The target was ribonuclease VapC, the toxin half of a bacterial toxin-antitoxin pair; the chain used here may be one domain of it. The binder was an antibody Fv of two chains, a heavy chain (HC) and a light chain (LC). Every structure and outcome below was computed, and nothing has been put to an experimental test. Residues are numbered sequentially along each chain as shown.

Target chain: MSVAYVDANVFVYAFLKTKRALQPHEVKIKDAAKKIVTRINEGEKVVTSVVHFSEICNILDDYLPIEEALLIERGLLFRENILICDVSKDDYLKAVSVAEDQSVGINDALAYVLMKKRAIQKVYSFDKDFDAFADIRRTIE
Starting Fv, HC then LC: VH: QVQLVQSGGGVVQPGRSLKLSCLASGYTIDEHQMNWVKQRPGRGLEWIGRISGSEGSTHYNQDFKDRFTISRDKSKNTLYLQMNSLRPEDTAVYYCARGDLIGRLDWGQGTLVTVSS VL: DIQMTQSPSTLSASVGDRVTITCKASENLYGYLSWYQQKPGKAPKLLIYGSSLLETGVPSRFSGSGSGTDFTLTISSLQPDDFATYYCGQAMFPPLTFGQGTKVEVK

Here is the predicted structure of the unmutated complex.
Amino acid sequence: MSVAYVDANVFVYAFLKTKRALQPHEVKIKDAAKKIVTRINEGEKVVTSVVHFSEICNILDDYLPIEEALLIERGLLFRENILICDVSKDDYLKAVSVAEDQSVGINDALAYVLMKKRAIQKVYSFDKDFDAFADIRRTIE
Amino acid sequence: QVQLVQSGGGVVQPGRSLKLSCLASGYTIDEHQMNWVKQRPGRGLEWIGRISGSEGSTHYNQDFKDRFTISRDKSKNTLYLQMNSLRPEDTAVYYCARGDLIGRLDWGQGTLVTVSS
Amino acid sequence: DIQMTQSPSTLSASVGDRVTITCKASENLYGYLSWYQQKPGKAPKLLIYGSSLLETGVPSRFSGSGSGTDFTLTISSLQPDDFATYYCGQAMFPPLTFGQGTKVEVK
């Protein structure tokens, strides 16, 4: 079974509540994110990084009651099927080069660097910038 | 307000079939995991299974998978439980319940099914 | 399958009493434990989720605690409306499982 890298936006779209009516494309994004998170909750093994975890925390802490956000964040930290990788300055030095070459954001490039270190070919992400990388497959399924 | 309104129960003879309905309002039925739960008179709660996602993936308790089928109709915002080859031990109240990603359940009012001659 | 064991099965109490019900799971729930109240002829009603988080509209006399496998529901001062059966349950890890229930009845 191949292991997938999971981008922060998957968790954010799955858990974030909006006060307004969602557009049809937003409903589809949220549904897709909830399906991925459901599989992860049920035991699908995934990889992310401390950087992407920090992004999740910043957003959830701002938009949810803090006690609910902490429940979710604690679950992500302690679940045995979720590997949260450390990140070094050297990882970011490699990511800067990748970001410049592909004209993508540095944290998308960081995800790619970490995927290459671990021989991961699949990423769950709604960010189409990952499509710039020919040797990985972005999926929202 | 989110509401789950159930129907389709009644008295049936052993060996017959029955289809229960659960009408959702206040949300679109495929936005959440939808569950069926059985409660025999004076007994605890027993999960039957669920349907989730836009494609309608199902997951069943092993004890029910042979005779019970969960489905839904998105256009009617309705969840269904098809019960076949009913037995006296299937006499129970059947609840539909909406699930979420942090393990909460929100329950319909329940539907009584009585299987007897 | 994650087995859920509640104690006690029945509890006799008076209005004003502090009531404590325990729930033990056979595996770590990572805090994903809910408590439900059920009155005769009615559906279960969510009280507590995430082991300790109060559902909207539930009186503050209800509280939950615990982590890992051991959980507690507390009613700080029992009211007439609180005589009911209480269930712990987990709805995160299929098959979904519930405790056998605790009936809180008039002493």

The starting design sat across helical segments of the target and the loops beside them. In CDR-H2, HC Arg50 formed a salt bridge with target Glu42, HC Glu55 formed another with target Lys35, and HC Ser54 hydrogen-bonded to target Asp31. The backbone of HC Glu31 in CDR-H1 hydrogen-bonded to target Lys34. In CDR-H3, HC Leu101 lay against target Ala14, Phe15, Lys34 and Val37, with a backbone hydrogen bond to target Asn41, while HC Ile102 covered target Glu68, Leu71 and Ile72. HC Arg104 sat near target Lys17, a like charge. On the light chain, Tyr30 rested on target Arg79, Tyr32 on target Leu71, Leu53 on target Glu67 and Leu71, Met92 on target Asn41, and Pro94 on target Glu42.

The first round changed glutamine 33 to glutamate in HC. This CDR-H1 glutamine had only grazed target Thr38. If glutamine 33 to glutamate were engineered into this binder, the target was predicted to find it a much looser partner, so the starting design remained the incumbent. The model gave no dependable placement for the variant, so its new contacts could not be read. One plausible reason is charge: the substitution added a negative group in a region that also holds target Glu42.

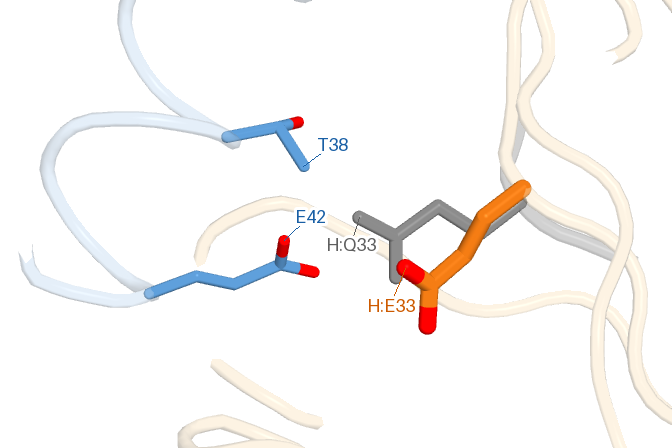
HC glutamine 33 to glutamate, laid onto the earlier pose near target Thr38 and Glu42; the old side chain is gray, the new one orange and the target blue. In every panel, a dashed line is a polar contact in that particular model; the text goes by what most predictions agree on, which may be fewer bonds.

The second round paired two LC substitutions, tyrosine 32 to phenylalanine and glycine 50 to arginine. Tyr32, in CDR-L1, had lain against target Leu71; Gly50, in CDR-L2, made only slight contact with the same leucine. Evaluated together, they gave a binder predicted to bind far more weakly than the incumbent, which stood. Again no reliable pose emerged. The bulk and charge of arginine beside a leucine may have been unwelcome, but the pair was not separated.

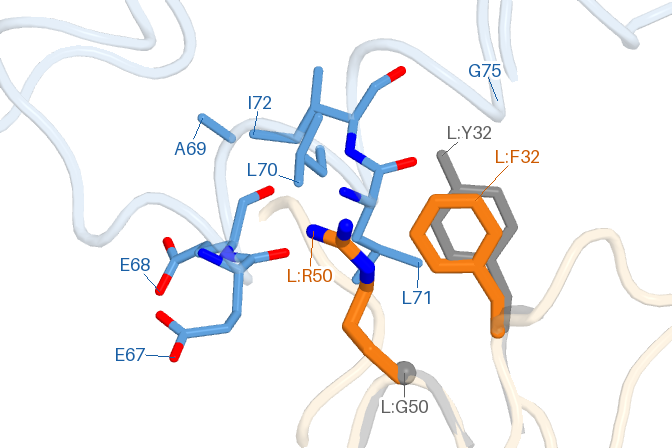
LC tyrosine 32 to phenylalanine and glycine 50 to arginine, laid onto the earlier pose around target Glu67, Leu71 and Gly75.

The third round changed leucine 53 to isoleucine in LC. This CDR-L2 leucine had covered target Glu67 and Leu71. The substitution likely made the binder, relative to the incumbent, a tighter one by prediction, and it was carried forward. Ile53 kept both contacts, and LC Tyr32 additionally reached target Gly75. The two side chains are equally greasy and nearly equal in size, so the gain probably came from a small difference in shape.

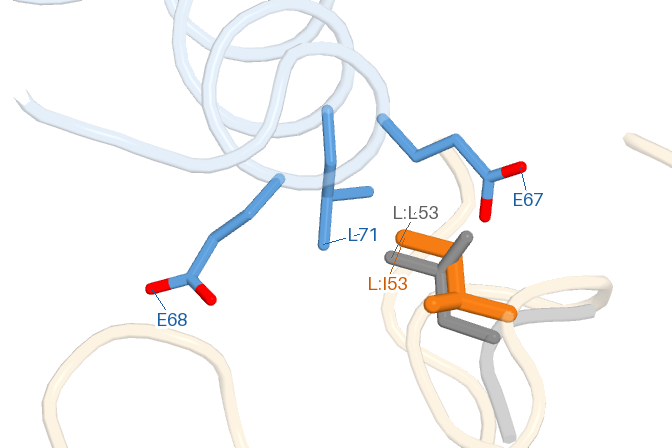
LC leucine 53 to isoleucine, beside target Glu67, Glu68 and Leu71.

The fourth round combined tyrosine 32 to glycine with glycine 50 to serine, both in LC. Tyr32 now touched target Leu71 and Gly75, and Gly50 still only brushed Leu71. Relative to the incumbent, the pair made the predicted interaction with the target far weaker, and neither substitution was kept. No trustworthy pose was available. Glycine has no side chain with which to cover Leu71, which may account for much of the loss, though the serine could have contributed.

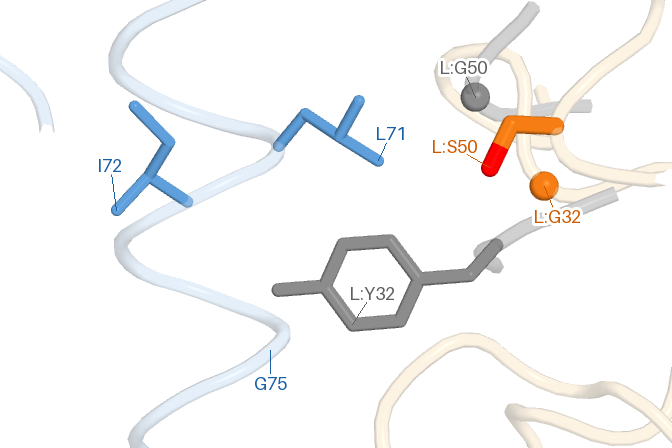
LC tyrosine 32 to glycine and glycine 50 to serine, near target Leu71, Ile72 and Gly75.

The fifth round altered two neighbours in CDR-H3: isoleucine 102 to leucine and glycine 103 to tyrosine in HC. Ile102 had covered target Glu68, Leu71 and Ile72; Gly103 had no steady contact. The computed verdict on the pair was improved binding, and both substitutions entered the incumbent. Leu102 now lay against target Phe15, Glu68 and Ile72, while Tyr103 rested on target Asn41 and hydrogen-bonded to Asn41 and Arg79. Elsewhere, HC Gln33 came to rest on target Glu42, and HC Ser52 hydrogen-bonded to it. Tyrosine probably helped by offering a ring and a hydroxyl where glycine had neither, but the round could not divide the credit.

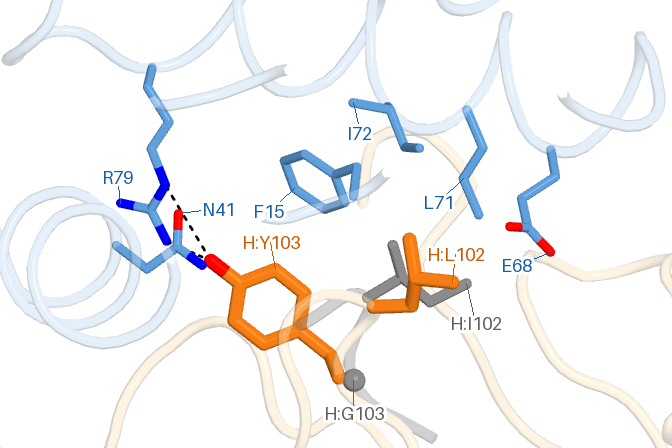
HC isoleucine 102 to leucine and glycine 103 to tyrosine, among target Phe15, Asn41, Glu68, Ile72 and Arg79.

The sixth round changed leucine 101 to tyrosine in HC. Leu101, at the centre of CDR-H3, nestled against target Ala14, Phe15, Lys34 and Val37. If leucine 101 to tyrosine were engineered into this binder, the target was predicted to find it a much looser partner, and leucine stayed. Tyr101 kept its contacts with Phe15 and Lys34 but lost those with Ala14 and Val37. The larger, more polar side chain probably suited this greasy patch less well.

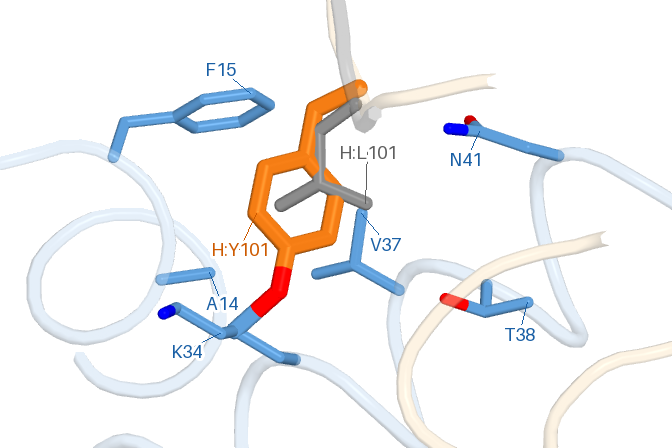
HC leucine 101 to tyrosine, with target Ala14, Phe15, Lys34 and Val37.

The seventh round changed glutamate 31 to glutamine in HC. In the incumbent, this CDR-H1 glutamate lay against target Asp31, a like charge, while its backbone hydrogen-bonded to target Thr38. Evaluated alone, the substitution gave a binder predicted to bind about as strongly as the incumbent, and it was not adopted. Gln31 hydrogen-bonded to Asp31, also touched target Lys35, and kept the backbone bond to Thr38. Relief from the like charge may have been offset by losing a negative group near Lys35.

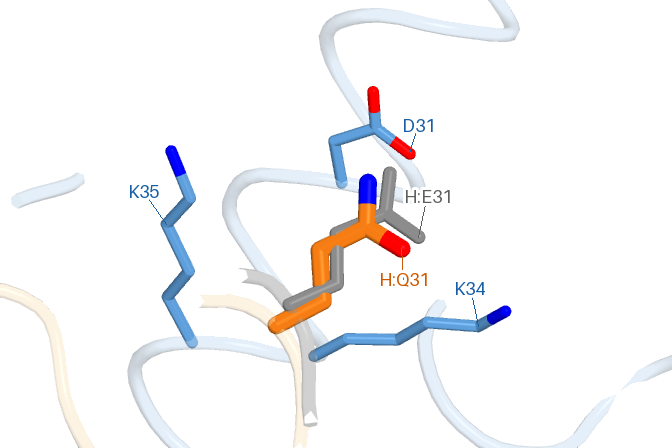
HC glutamate 31 to glutamine, beside target Asp31, Lys34 and Lys35.

The eighth round changed glycine 50 to valine in LC, by itself. The glycine still made only slight contact with target Leu71. The substitution likely made the binder, relative to the incumbent, a far looser one in the model, and glycine was retained. No usable pose showed where the valine went. Since valine is itself greasy, polarity is an unlikely culprit; lack of room for a side chain is the simpler inference.

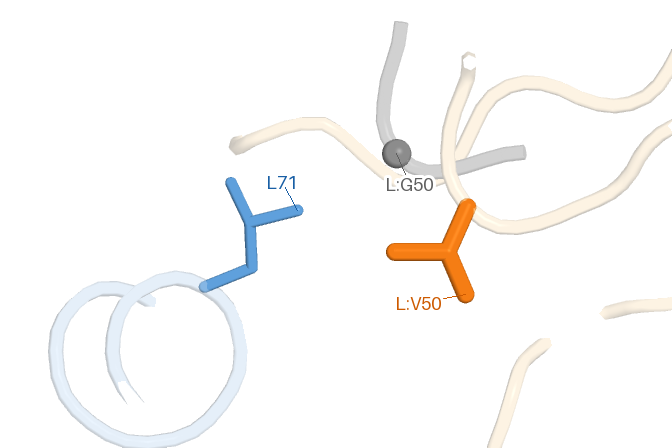
LC glycine 50 to valine, close to target Leu71.

The ninth round joined glutamate 55 to threonine in HC with tyrosine 32 to leucine in LC. Glu55, in CDR-H2, now only skimmed target Arg39. Tyr32 lay on target Leu71 and Gly75, and its side chain hydrogen-bonded to the backbone of Leu71. Relative to the incumbent, the pair made the predicted interaction with the target far weaker, and both were dropped. Thr55 rested on Arg39, and Leu32 kept only the greasy contact with Leu71. LC Tyr49 gained contact with Leu71 and LC Met92 with target Arg79, but HC Gln33 and HC Arg50 lost their polar bonds to target Glu42, and LC Ile53 left target Glu68. Leucine cannot replace tyrosine's hydrogen bond, a likely part of the cost, though the threonine's share is unknown.

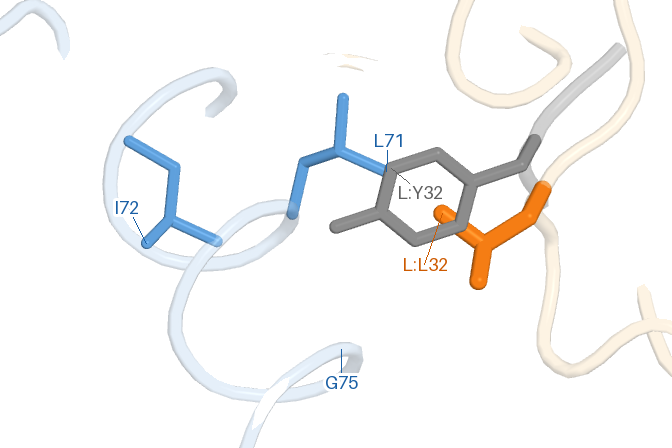
LC tyrosine 32 to leucine, near target Leu71, Ile72 and Gly75.

The tenth round changed two CDR-L1 residues of LC, tyrosine 30 to leucine and tyrosine 32 to asparagine. Tyr30 lay against target Phe78; Tyr32 held Leu71 and Gly75 as before. The computed verdict on the pair was strongly reduced binding, and the incumbent was unchanged. Leu30 still covered Phe78, but Asn32 hardly met Leu71. The whole pose shifted, and HC Glu31 lost its backbone bond to target Thr38 and HC Tyr103 its contact with target Asn41. The small, polar asparagine was probably a poor cover for Leu71, although the two effects were not isolated.

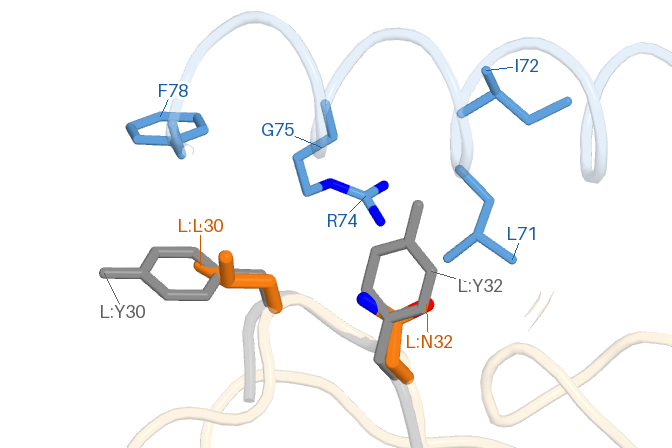
LC tyrosine 30 to leucine and tyrosine 32 to asparagine, around target Leu71, Gly75 and Phe78.

The eleventh round paired arginine 50 to proline with leucine 101 to tryptophan, both in HC. Arg50 formed the salt bridge with target Glu42, and Leu101 filled its place among Ala14, Phe15, Lys34 and Val37. If both were engineered into this binder, the target was predicted to find it a much looser partner, so neither was kept. Pro50 had no steady contact, and Trp101 retained only Phe15. The backbones of HC Gly53 and HC Ser54 gained hydrogen bonds to Glu42, but HC Gln33 lost its contacts there. Proline carries no charge to answer Glu42, and tryptophan may have been too bulky; either could have contributed.

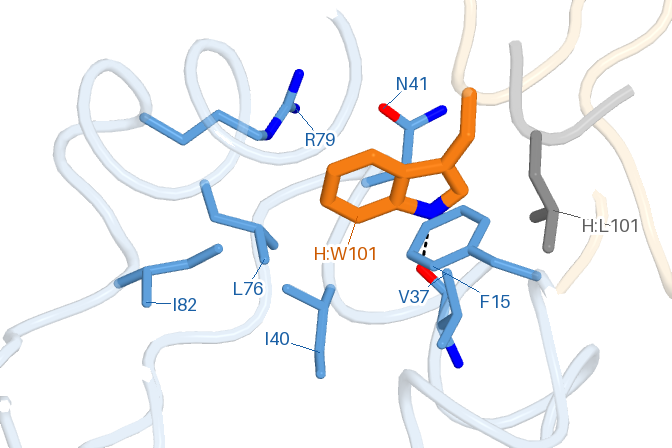
HC leucine 101 to tryptophan, near target Phe15, Val37 and Asn41.

The twelfth round combined arginine 50 to proline in HC with glycine 50 to proline in LC. The arginine again held target Glu42, and the glycine lightly met target Leu71. Evaluated together, they gave a binder predicted to bind far more weakly than the incumbent, which stood. No dependable pose was obtained. Loss of the positive charge opposite Glu42 is a reasonable suspect, but the light-chain proline cannot be excluded.

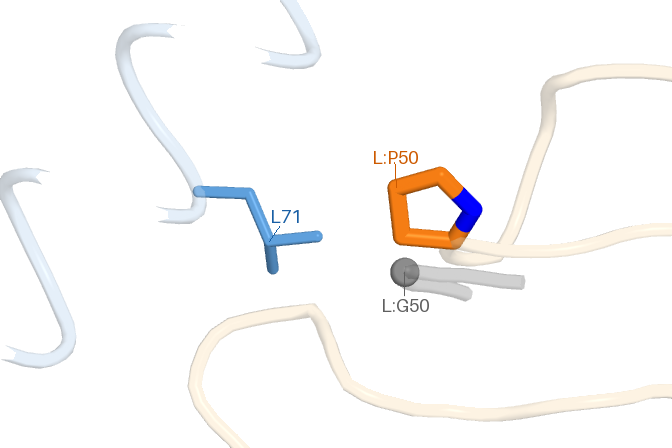
LC glycine 50 to proline, beside target Leu71.

The thirteenth round joined histidine 32 to tyrosine in HC with tyrosine 30 to arginine in LC. His32, in CDR-H1, only brushed target Lys34, while LC Tyr30 lay on target Phe78. The pair likely made the binder, relative to the incumbent, neither appreciably tighter nor looser by prediction, and it was not adopted. HC Tyr32 gained contact and a hydrogen bond with Lys34, LC Arg30 still covered Phe78, and LC Tyr49 met target Leu71. The contacts do not explain why these additions brought no predicted gain.

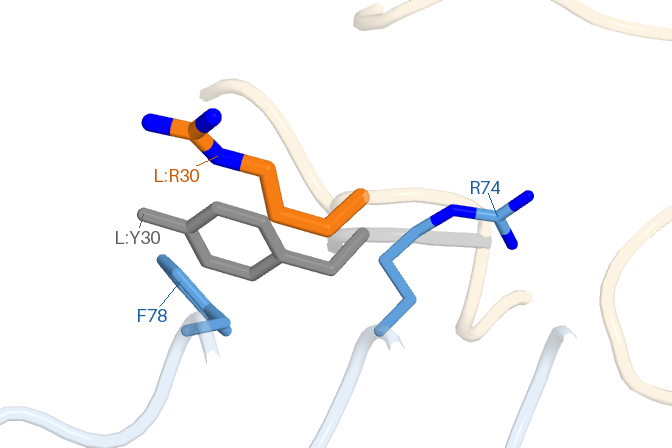
LC tyrosine 30 to arginine, near target Arg74 and Phe78.

The fourteenth round changed isoleucine 53 to lysine in LC. Ile53 lay against target Glu67 and Glu68. Relative to the incumbent, the substitution made the predicted interaction with the target far weaker, and isoleucine stayed. No reliable pose was found. A positive charge near two glutamates might have been expected to help, so the contacts leave this result unexplained.

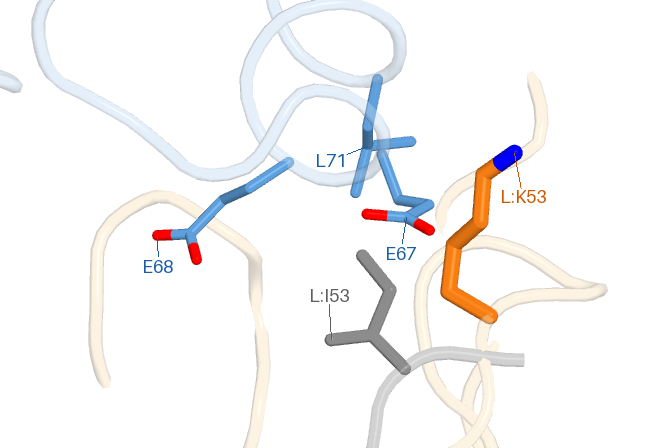
LC isoleucine 53 to lysine, facing target Glu67, Glu68 and Leu71.

The fifteenth round changed leucine 102 to glycine and tyrosine 103 to leucine in HC. Leu102 covered target Phe15, Glu68 and Ile72; Tyr103 bonded to target Asn41 and Arg79. The computed verdict on the pair was strongly reduced binding, and both originals were retained. Gly102 had no steady contact, Leu103 made only faint ones with Phe15, Glu68 and Leu71, and the pose shifted. HC Asp30 also lost its salt bridge with target Lys35. Removing the greasy side chain at 102 and the polar group at 103 probably both mattered, in unknown proportion.

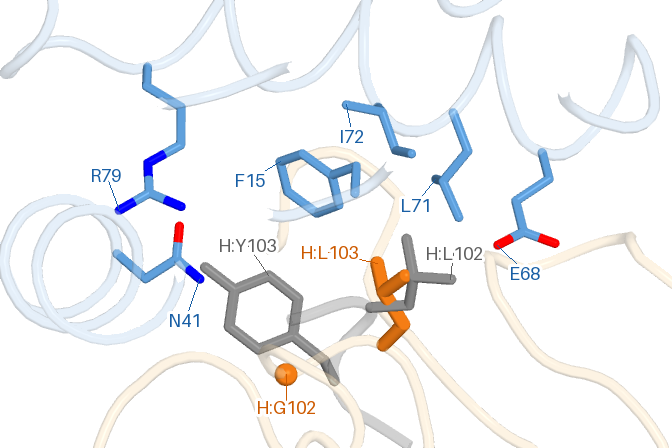
HC leucine 102 to glycine and tyrosine 103 to leucine, among target Phe15, Asn41, Glu68, Ile72 and Arg79.

The sixteenth round paired two LC substitutions, tyrosine 30 to histidine and methionine 92 to phenylalanine. Tyr30 lay on target Phe78, and Met92, in CDR-L3, lightly met target Arg79. If both were engineered into this binder, the target was predicted to find it a tighter partner, and both were carried forward. His30 kept Phe78 and added a backbone hydrogen bond to target Arg74. Phe92 covered Phe78 and Arg79, with a backbone hydrogen bond to Arg79. HC His59 now met target Glu42, though HC Asp30 lost its salt bridge with Lys35. The aromatic ring at 92 probably offered better cover for Phe78, but the pair was not separated.

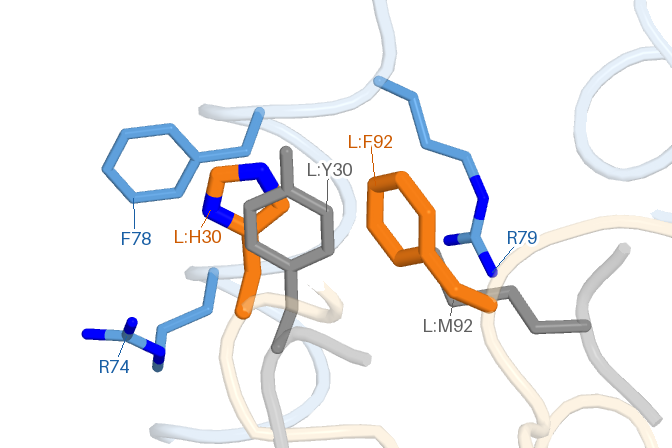
LC tyrosine 30 to histidine and methionine 92 to phenylalanine, against target Arg74, Phe78 and Arg79.

The seventeenth round combined leucine 101 to proline in HC with tyrosine 32 to arginine in LC. Leu101 lay among target Ala14, Phe15 and Val37, with its backbone bonded to Asn41; Tyr32 still held target Leu71 and Gly75. Evaluated together, they gave a binder predicted to bind far more weakly than the incumbent, and neither was kept. No trustworthy pose resulted. Proline's rigid ring may have disturbed the loop, while arginine put a charge beside Leu71; the blame cannot be apportioned.

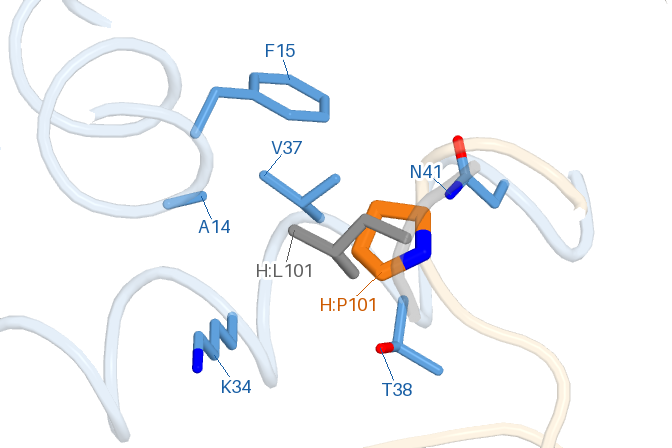
HC leucine 101 to proline, near target Ala14, Phe15, Val37 and Asn41.

The overall best was therefore the design from the sixteenth round, predicted to bind far better than the start. It carried isoleucine 53, histidine 30 and phenylalanine 92 in LC, and leucine 102 and tyrosine 103 in HC.

Final Fv, HC then LC: VH: QVQLVQSGGGVVQPGRSLKLSCLASGYTIDEHQMNWVKQRPGRGLEWIGRISGSEGSTHYNQDFKDRFTISRDKSKNTLYLQMNSLRPEDTAVYYCARGDLLYRLDWGQGTLVTVSS VL: DIQMTQSPSTLSASVGDRVTITCKASENLHGYLSWYQQKPGKAPKLLIYGSSILETGVPSRFSGSGSGTDFTLTISSLQPDDFATYYCGQAFFPPLTFGQGTKVEVK

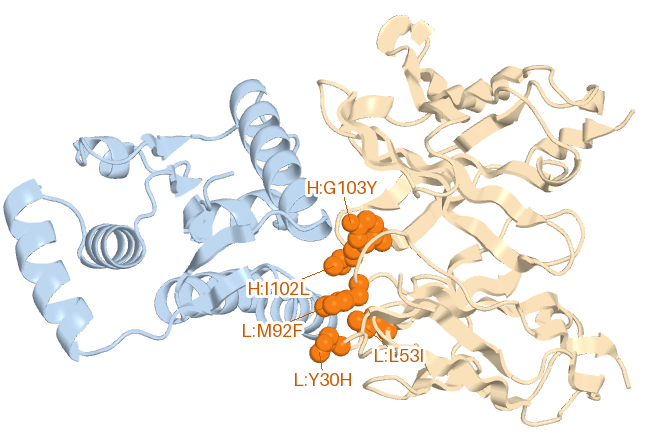
The whole final complex, with the target pale blue, the binder pale orange and the side chains that differ from the start shown as orange spheres.

Taken together, the predictions favored a greasy CDR-H3 core. HC Leu101 served target Ala14, Phe15 and Val37 best as leucine: tyrosine alone was far worse, and tryptophan and proline failed in company. HC 102 appeared to want a greasy side chain over Phe15, Glu68, Leu71 and Ile72. Tyrosine at HC 103 was favored only as part of a pair, and its contacts were not among the steady ones in the final model. HC Arg50 was worth keeping opposite target Glu42, though both proline trials included another change. On the light chain, Tyr32 was best left to cover Leu71 and bond to its backbone; all five replacements accompanied losses, but none was tested alone. Gly50 was best left bare, since valine alone was costly. Position 53 favored isoleucine over leucine, and lysine was to be avoided. Position 30 was more tolerant, and an aromatic ring at 92 looked promising over Phe78 and Arg79, with the credit still shared with His30.